# Nanobody variants against bacterial homoserine kinase

Target, bacterial homoserine kinase: MLFLGERAGLIDFYFACTDAYAYDLAICLNAWCFEPDGSYNITKGAGMVAAYREHRALSAAEIAALPTLARGAALRFALTRLVDWLNVPPGALVRPKDPAEYIAKLRFHQRIAGPHELGVAA

Starting nanobody (VHH), numbered sequentially along the chain: EVQLVESGGGVVQPGGSLRLSCAASGFTSDLYLESWVRQAPGKGPEWVSWIVEKLGLTFYADSVKGRFTISRDNSKNTLYLQMNSLRPEDTALYYCATDDLETDRLLSSSQGTLVTVSS

Modelled complex:
Amino acid sequence: MLFLGERAGLIDFYFACTDAYAYDLAICLNAWCFEPDGSYNITKGAGMVAAYREHRALSAAEIAALPTLARGAALRFALTRLVDWLNVPPGALVRPKDPAEYIAKLRFHQRIAGPHELGVAA
Amino acid sequence: EVQLVESGGGVVQPGGSLRLSCAASGFTSDLYLESWVRQAPGKGPEWVSWIVEKLGLTFYADSVKGRFTISRDNSKNTLYLQMNSLRPEDTALYYCATDDLETDRLLSSSQGTLVTVSS
Repeated sequence: MLFLGERAGLIDFYFACTDAYAYDLAICLNAWCFEPDGSYNITKGAGMVAAYREHRALSAAEIAALPTLARGAALRFALTRLVDWLNVPPGALVRPKDPAEYIAKLRFHQRIAGPHELGVAA
Repeated sequence: EVQLVESGGGVVQPGGSLRLSCAASGFTSDLYLESWVRQAPGKGPEWVSWIVEKLGLTFYADSVKGRFTISRDNSKNTLYLQMNSLRPEDTALYYCATDDLETDRLLSSSQGTLVTVSS
């Protein structure tokens, strides 16, 4: 779901047409390449993409899409965490994860100019 | 319900090798992160290695890189950690854990198997 509001179906359709593996890679970039202070570690990003490429080609279209896919993934995780936060069952022992972590990641991906800022050579 | 059962710990001399196994059951998605975590006496938990099988991704802590290898046998649904060139500082309780990366949730962790490296 795209945060732009008026075109949520367009970004969902884009995800449906994009290779699911590239979206899953974007999930992994968000999960592992941010430091605890919220900064993106470009060396980790480059290493993860290089490791991915050892096993699966990453097309120019997929590389160009990575920032968009990473934004979509960060938005989805933030919304999922927010819904969990609002719907914690009475007496539940599991604490909901903080949506702010993924809001910060979403903001980072909204600010970058392209995939090179994730550590990917275009 | 994902269940994880680890095995293969024991006592070994420095420079020796061990292979840990973590048998899994109950997976329902295909994007999950499987990891090995260790906790040395008097220390906090330290991740050792992880794998995302769907994407072919593996990672290692610097302290074990080049000595440990994470792998998976999909036919047995079993995660392995091959530990070579073991050192006394590798002595720890080792356990495996699985996270579902599609839903951002911890699915399970095992109870742990003790690895002791001493002469």

All structures and changes in binding described here were computed, not measured.

## E102→D

Binder E102, which formed a backbone hydrogen bond with target R76, was shortened to aspartate. Predicted affinity was essentially unchanged, and the starting nanobody remained the working design. D102 kept the hydrogen bond but lay near the like charge of target D24, suggesting that a shorter acid offered no advantage.

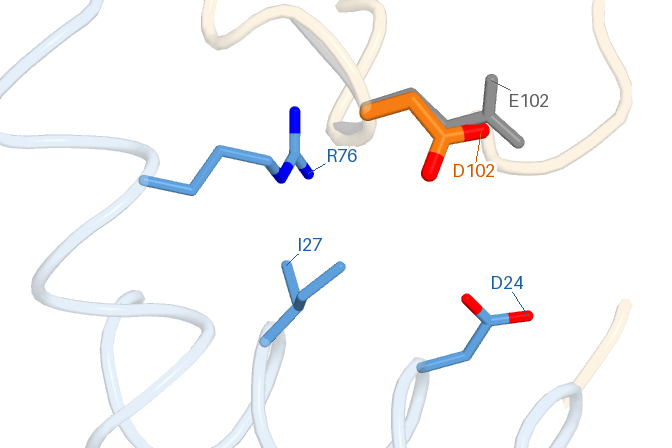
E102→D beside target D24, I27 and R76, with the old side chain in gray, the new one in orange and target residues in blue. Dashes in these pictures mark polar contacts in a single prediction; only those that persist from model to model count as bonds in the text.

## L55→F

Phenylalanine replaced binder L55, which rested against target Y21, D24, L25 and Y52. The modelled interface deteriorated, and leucine was retained. No reliable pose emerged, but a rigid ring may have fitted poorly among these helical residues.

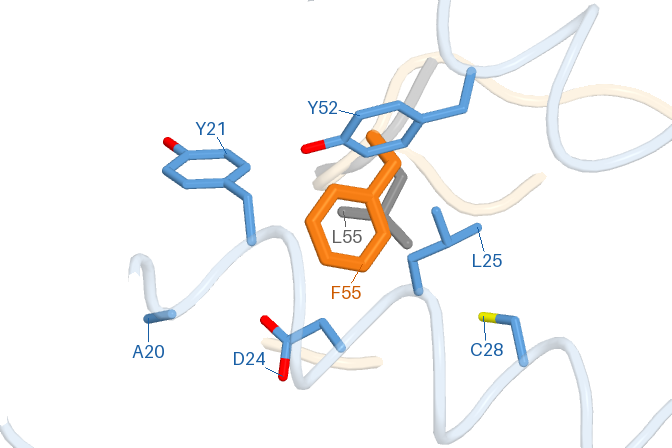
L55→F overlaid on the earlier pose, near target Y21, D24, L25 and Y52.

## K54→M and D104→E

Binder K54, which touched target Y21 and formed a salt bridge with D24, became methionine. Binder D104 became glutamate; it had contacted target F77, formed salt bridges with R81 and K97, and made a backbone hydrogen bond with K97. The pair was predicted to weaken binding and was dropped. The pose was uncertain, and either the lost charge or the longer acid could have been responsible.

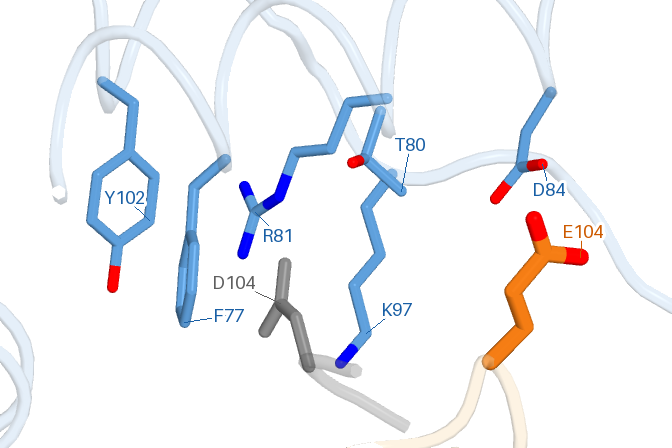
D104→E overlaid on the earlier pose, near target F77, R81 and K97.

## L57→F

Binder L57, nestled among target C28, M48, A51 and Y52, was changed to phenylalanine. This design scored below the working design and was set aside. It could not be placed confidently; perhaps the largely nonpolar site lacked room for a ring.

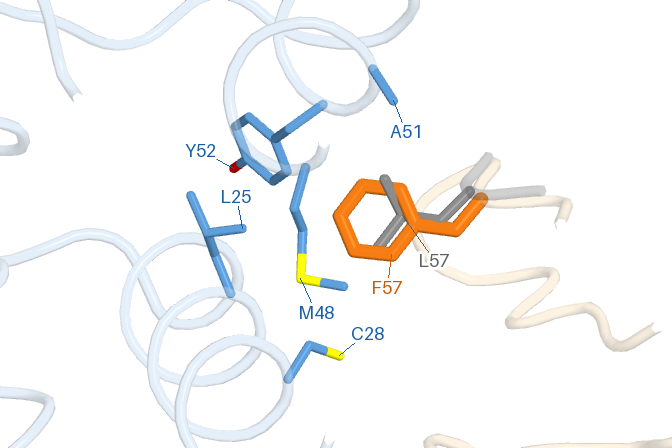
L57→F among target C28, M48, A51 and Y52.

## E102→R

Arginine reversed the charge of binder E102, whose contact was the backbone hydrogen bond with target R76. Predicted affinity rose, and the mutation entered the working design. R102 formed a salt bridge with target D24, while binder L55 lost contact with target Y21. A positive charge probably suited the neighborhood of D24 better than either acid had.

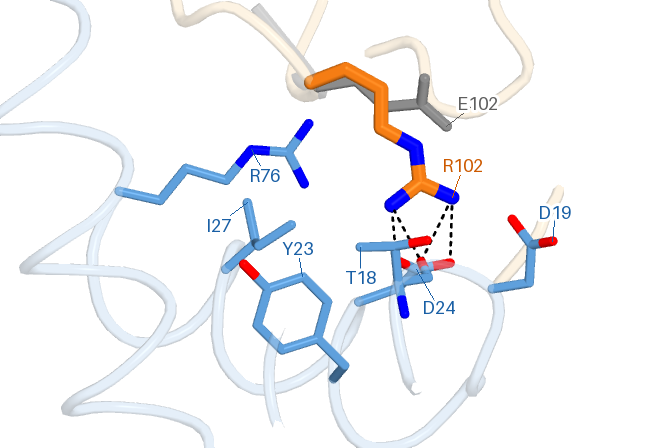
E102→R near target Y23, D24 and R76.

## L55→W

Binder L55, now lying against target D24 and Y52, was enlarged to tryptophan. The modelled interaction got much weaker, so leucine stayed. No dependable pose was obtained, although this result and that for phenylalanine suggested little tolerance for aromatic bulk.

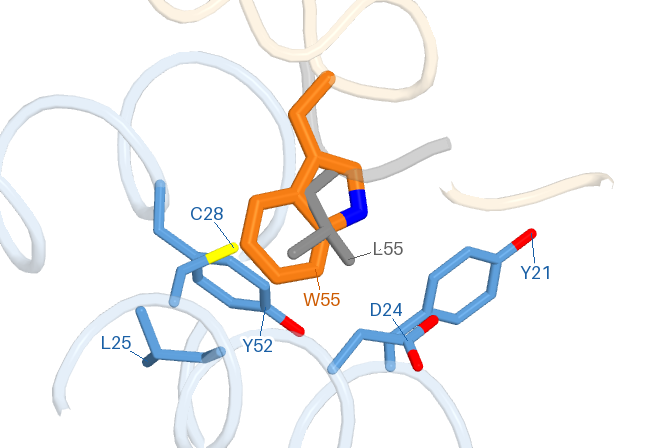
L55→W beside target Y21, D24, L25 and Y52.

## L31→F

Binder L31, in contact with target D24 and I27, became phenylalanine. The modelled interface improved, and F31 was carried forward. The ring kept both contacts and also reached target C28. This broader coverage may have outweighed the contacts lost between binder V52 and target C28 and between binder F59 and target M48.

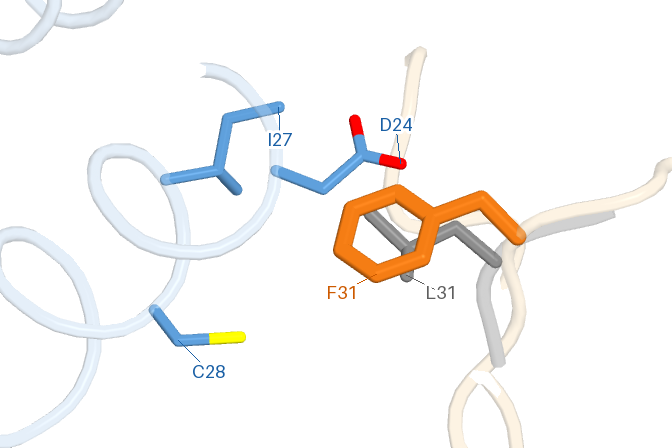
L31→F against target D24, I27 and C28.

## D104→S

Serine replaced binder D104, which touched target F77, paired with R81 and K97, and made a backbone hydrogen bond with K97. Predicted affinity fell sharply, and aspartate was kept. The pose was unresolved, but a small neutral side chain cannot form salt bridges, a likely reason for the decline.

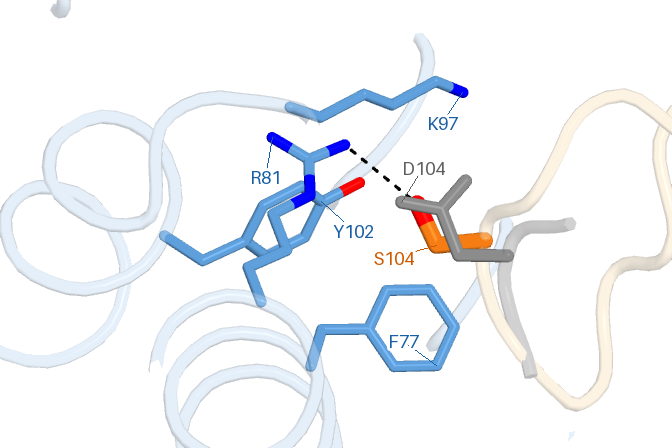
D104→S near target F77, R81 and K97.

## V52→L

Binder V52, then touching target W32, was lengthened to leucine. The design scored far below the working design and was discarded. The nanobody shifted, L52 only grazed target C28, and binder L57 lost its contact with that cysteine. Leucine's shape may have disturbed the seating of its neighbors.

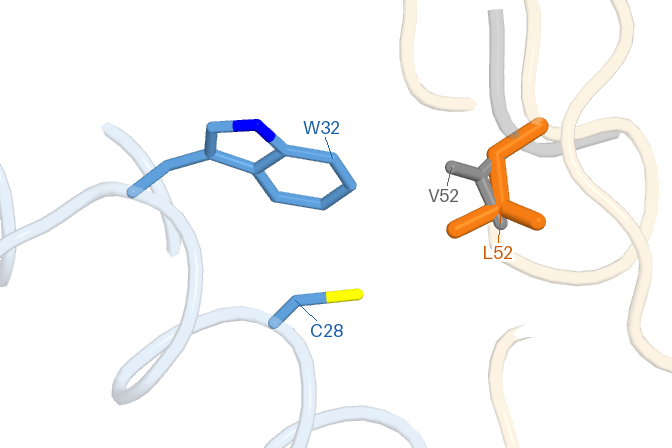
V52→L beside target C28 and W32.

## R102→W

Binder R102, the salt-bridge partner of target D24, was exchanged for tryptophan. The mutation was predicted to weaken binding and was not adopted. W102 lay against target Y23 and R76, with a backbone hydrogen bond to R76, while binder V52 and K54 gained packing against target C28 and D24, respectively. The added packing apparently did not make up for the lost charge pair.

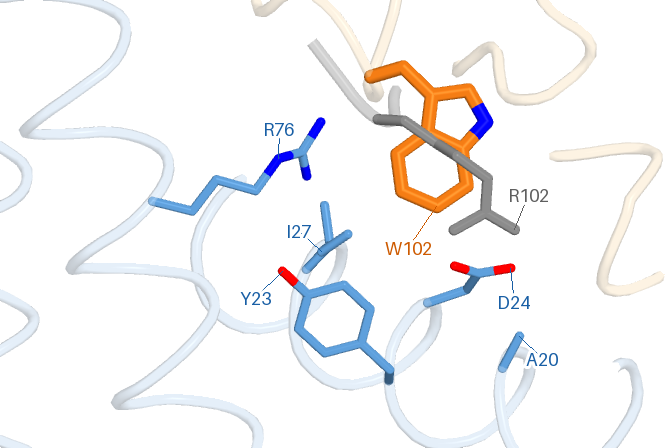
R102→W near target Y23, D24 and R76.

## W50→I

Isoleucine replaced binder W50, which leaned on target W32. The modelled interaction got stronger, making this the working design. I50 still touched W32, and in a shifted pose binder V52 reached target C28 and binder F59 reached target G47 and M48, although binder L57 left C28. The smaller side chain may have let the surrounding surface settle more favorably.

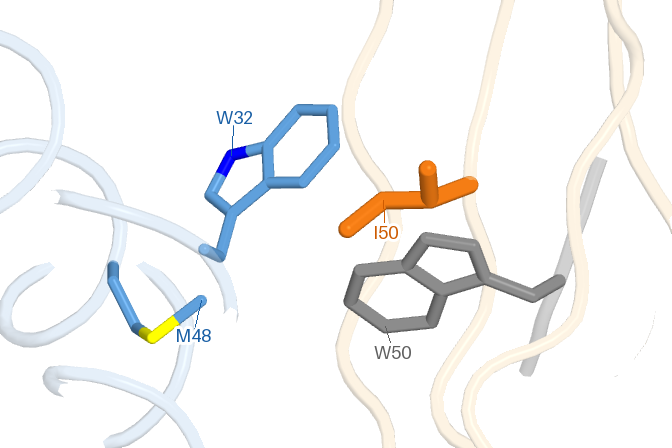
W50→I beside target W32 and M48.

## L57→F and L101→I

Binder L57, against target M48, A51 and Y52, became phenylalanine, and binder L101, against target I27, became isoleucine. The modelled interface deteriorated markedly, and both leucines were retained. There was no trustworthy pose to inspect. L57→F had been unfavorable alone and probably contributed, while the effect of L101→I was not isolated.

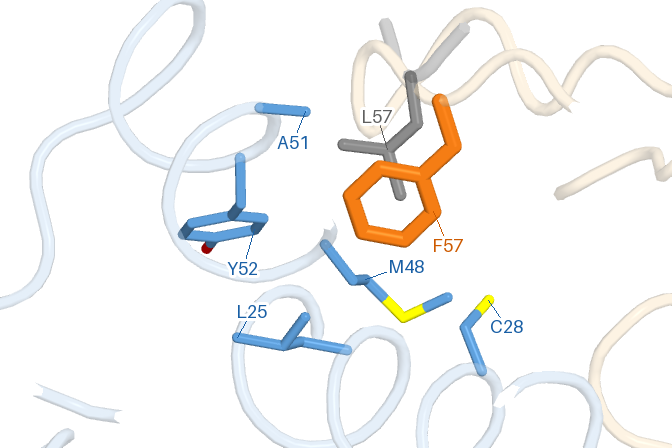
L57→F near target M48, A51 and Y52.

## L101→R and R102→K

Arginine replaced binder L101, which contacted target I27, and lysine replaced binder R102, which made a salt bridge with target D24 and a backbone hydrogen bond with R76. Predicted affinity fell steeply, and neither mutation was kept. The geometry was uncertain. A charge beside nonpolar I27, or the loss of arginine's broad hydrogen-bonding group at 102, could have been costly.

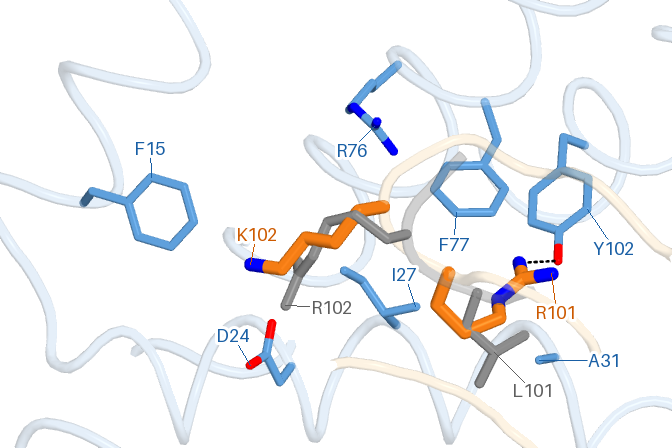
L101→R and R102→K near target D24, I27, A31 and R76.

## F31→L and L106→K

Binder F31, spanning target D24, I27 and C28, reverted to leucine, while binder L106, which scarcely reached target K97, became lysine. This design scored above the working design and replaced it. L31 kept the D24 and I27 contacts, and binder L101 gained target C28 and A31. K106 rested against target K97 but near the like charge of R81, and binder D99 and D104 lost their salt bridges to K97. These mixed changes did not clearly explain the gain, and neither mutation could be credited alone.

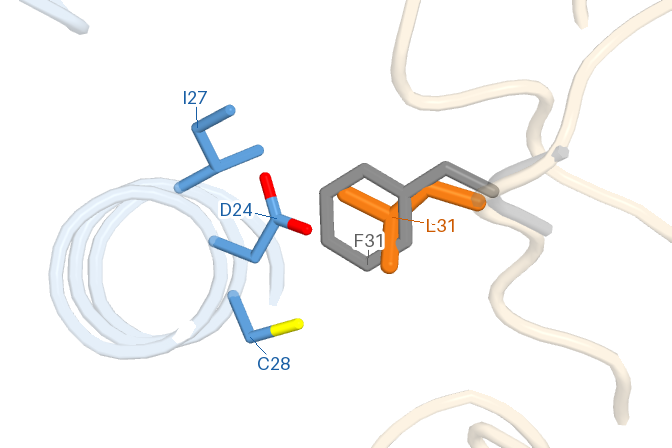
F31→L beside target D24, I27 and C28.

## E34→M and D104→G

Binder E34, which had no persistent target contact, became methionine. Glycine replaced binder D104, which still touched target F77, paired with R81 and made a backbone hydrogen bond with K97. The combination was predicted to weaken binding greatly and was rejected. No pose was well defined. As with serine, losing the carboxylate at 104 was a plausible cause, though M34 may have contributed.

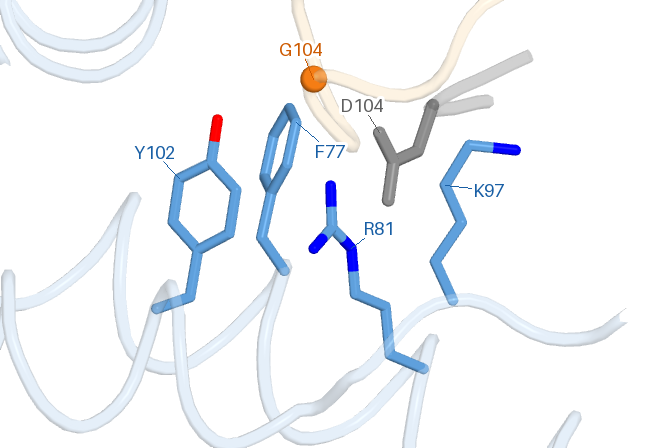
D104→G overlaid on the earlier pose, near target F77, R81 and K97.

## V52→I and T58→I

Binder V52, touching target C28, and binder T58, without a stable target contact, both became isoleucine. Predicted affinity rose, and both joined the working design. I52 kept the C28 contact, binder L101 lost its own, and I58 made no lasting contact. Unlike leucine, isoleucine preserves valine's β-branching, which may have suited position 52, but the surrounding sequence had changed and neither mutation was tested alone.

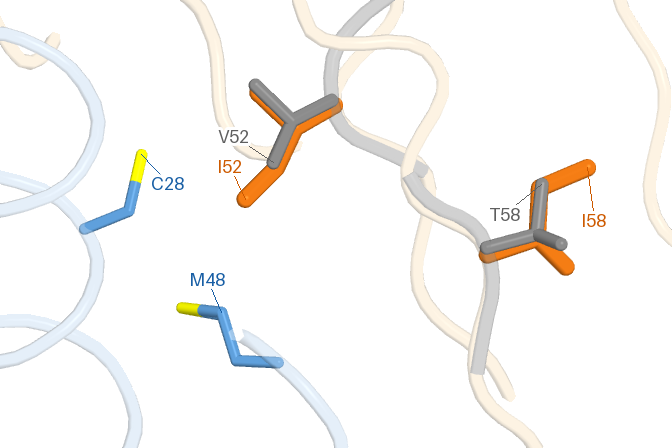
V52→I and T58→I with target C28 and M48.

## L31→R and F59→L

Binder L31, against target D24 and I27, became arginine, and binder F59, covering target G47, M48 and A51, became leucine. The modelled interaction got weaker, leaving the working design unchanged. R31 found no steady partner, and L59 touched target W32 and M48. Binder I52 moved from target C28 to W32, binder L57 gained C28, binder L55 lost target L25, and the backbone hydrogen bond with target H55 passed from binder G56 to K54. Lost packing at either mutated position could have caused the decline.

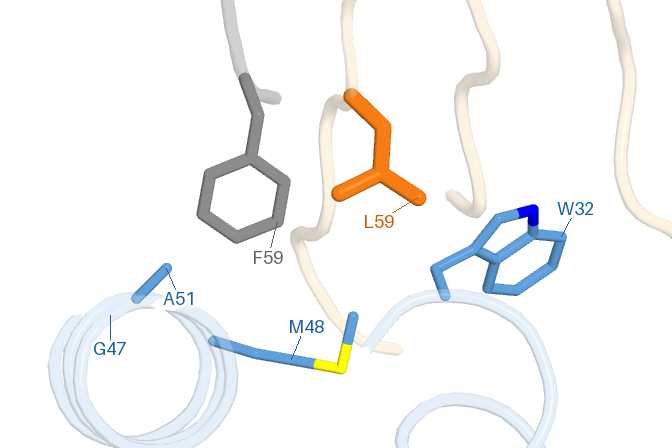
F59→L near target W32, G47, M48 and A51.

## F59→Y

Tyrosine added a hydroxyl to binder F59, which lay over target G47, M48 and A51. The design scored below the working design, so phenylalanine stayed. Y59 contacted target W32, G47 and M48 and hydrogen-bonded to the backbone of the latter two. Those bonds may not have repaid the loss of the A51 contact and the cost of stripping water from the hydroxyl.

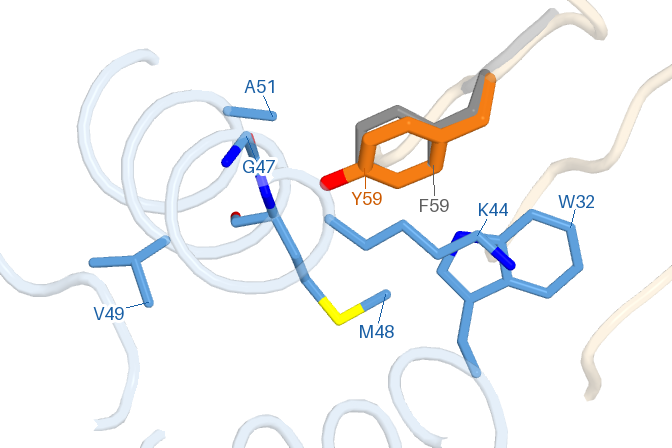
F59→Y beside target W32, G47, M48 and A51.

## Final design: W50→I, V52→I, T58→I, E102→R and L106→K

The best design was the one obtained on adding V52→I and T58→I. It scored far above the starting nanobody, and its interface was modelled with confidence.

Final sequence: EVQLVESGGGVVQPGGSLRLSCAASGFTSDLYLESWVRQAPGKGPEWVSIIIEKLGLIFYADSVKGRFTISRDNSKNTLYLQMNSLRPEDTALYYCATDDLRTDRKLSSSQGTLVTVSS

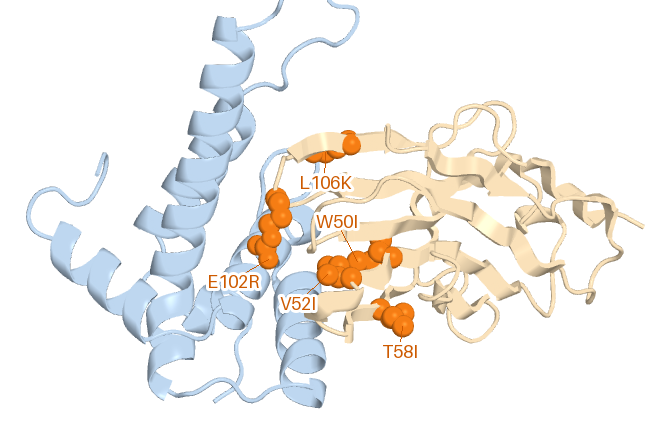
The final complex, with the target in pale blue, the binder in pale orange and side chains differing from the start as orange spheres.

The predictions favored a hydrophobic, mostly aliphatic surface against the target's helices. Binder L55 lay against target Y21, D24, L25 and Y52, and binder L57 against M48, A51 and Y52. Binder I50 met target W32, alongside binder L33 and W47, and a β-branched residue at 52 met target C28. Binder L31 and L101 covered target I27, and binder F59 laid a nonpolar ring over target G47, M48 and A51.

They also favored complementary charges: binder K54 and R102 facing target D24, and binder D104 facing target R81, beside F77 and K97. They disfavored aromatics at binder positions 55 and 57, tryptophan at 50, leucine at 52, tyrosine at 59, an acid or tryptophan at 102, and every design that replaced D104. Arginine at 31 or 101 also appeared unfavorable, although each was tested only alongside another mutation.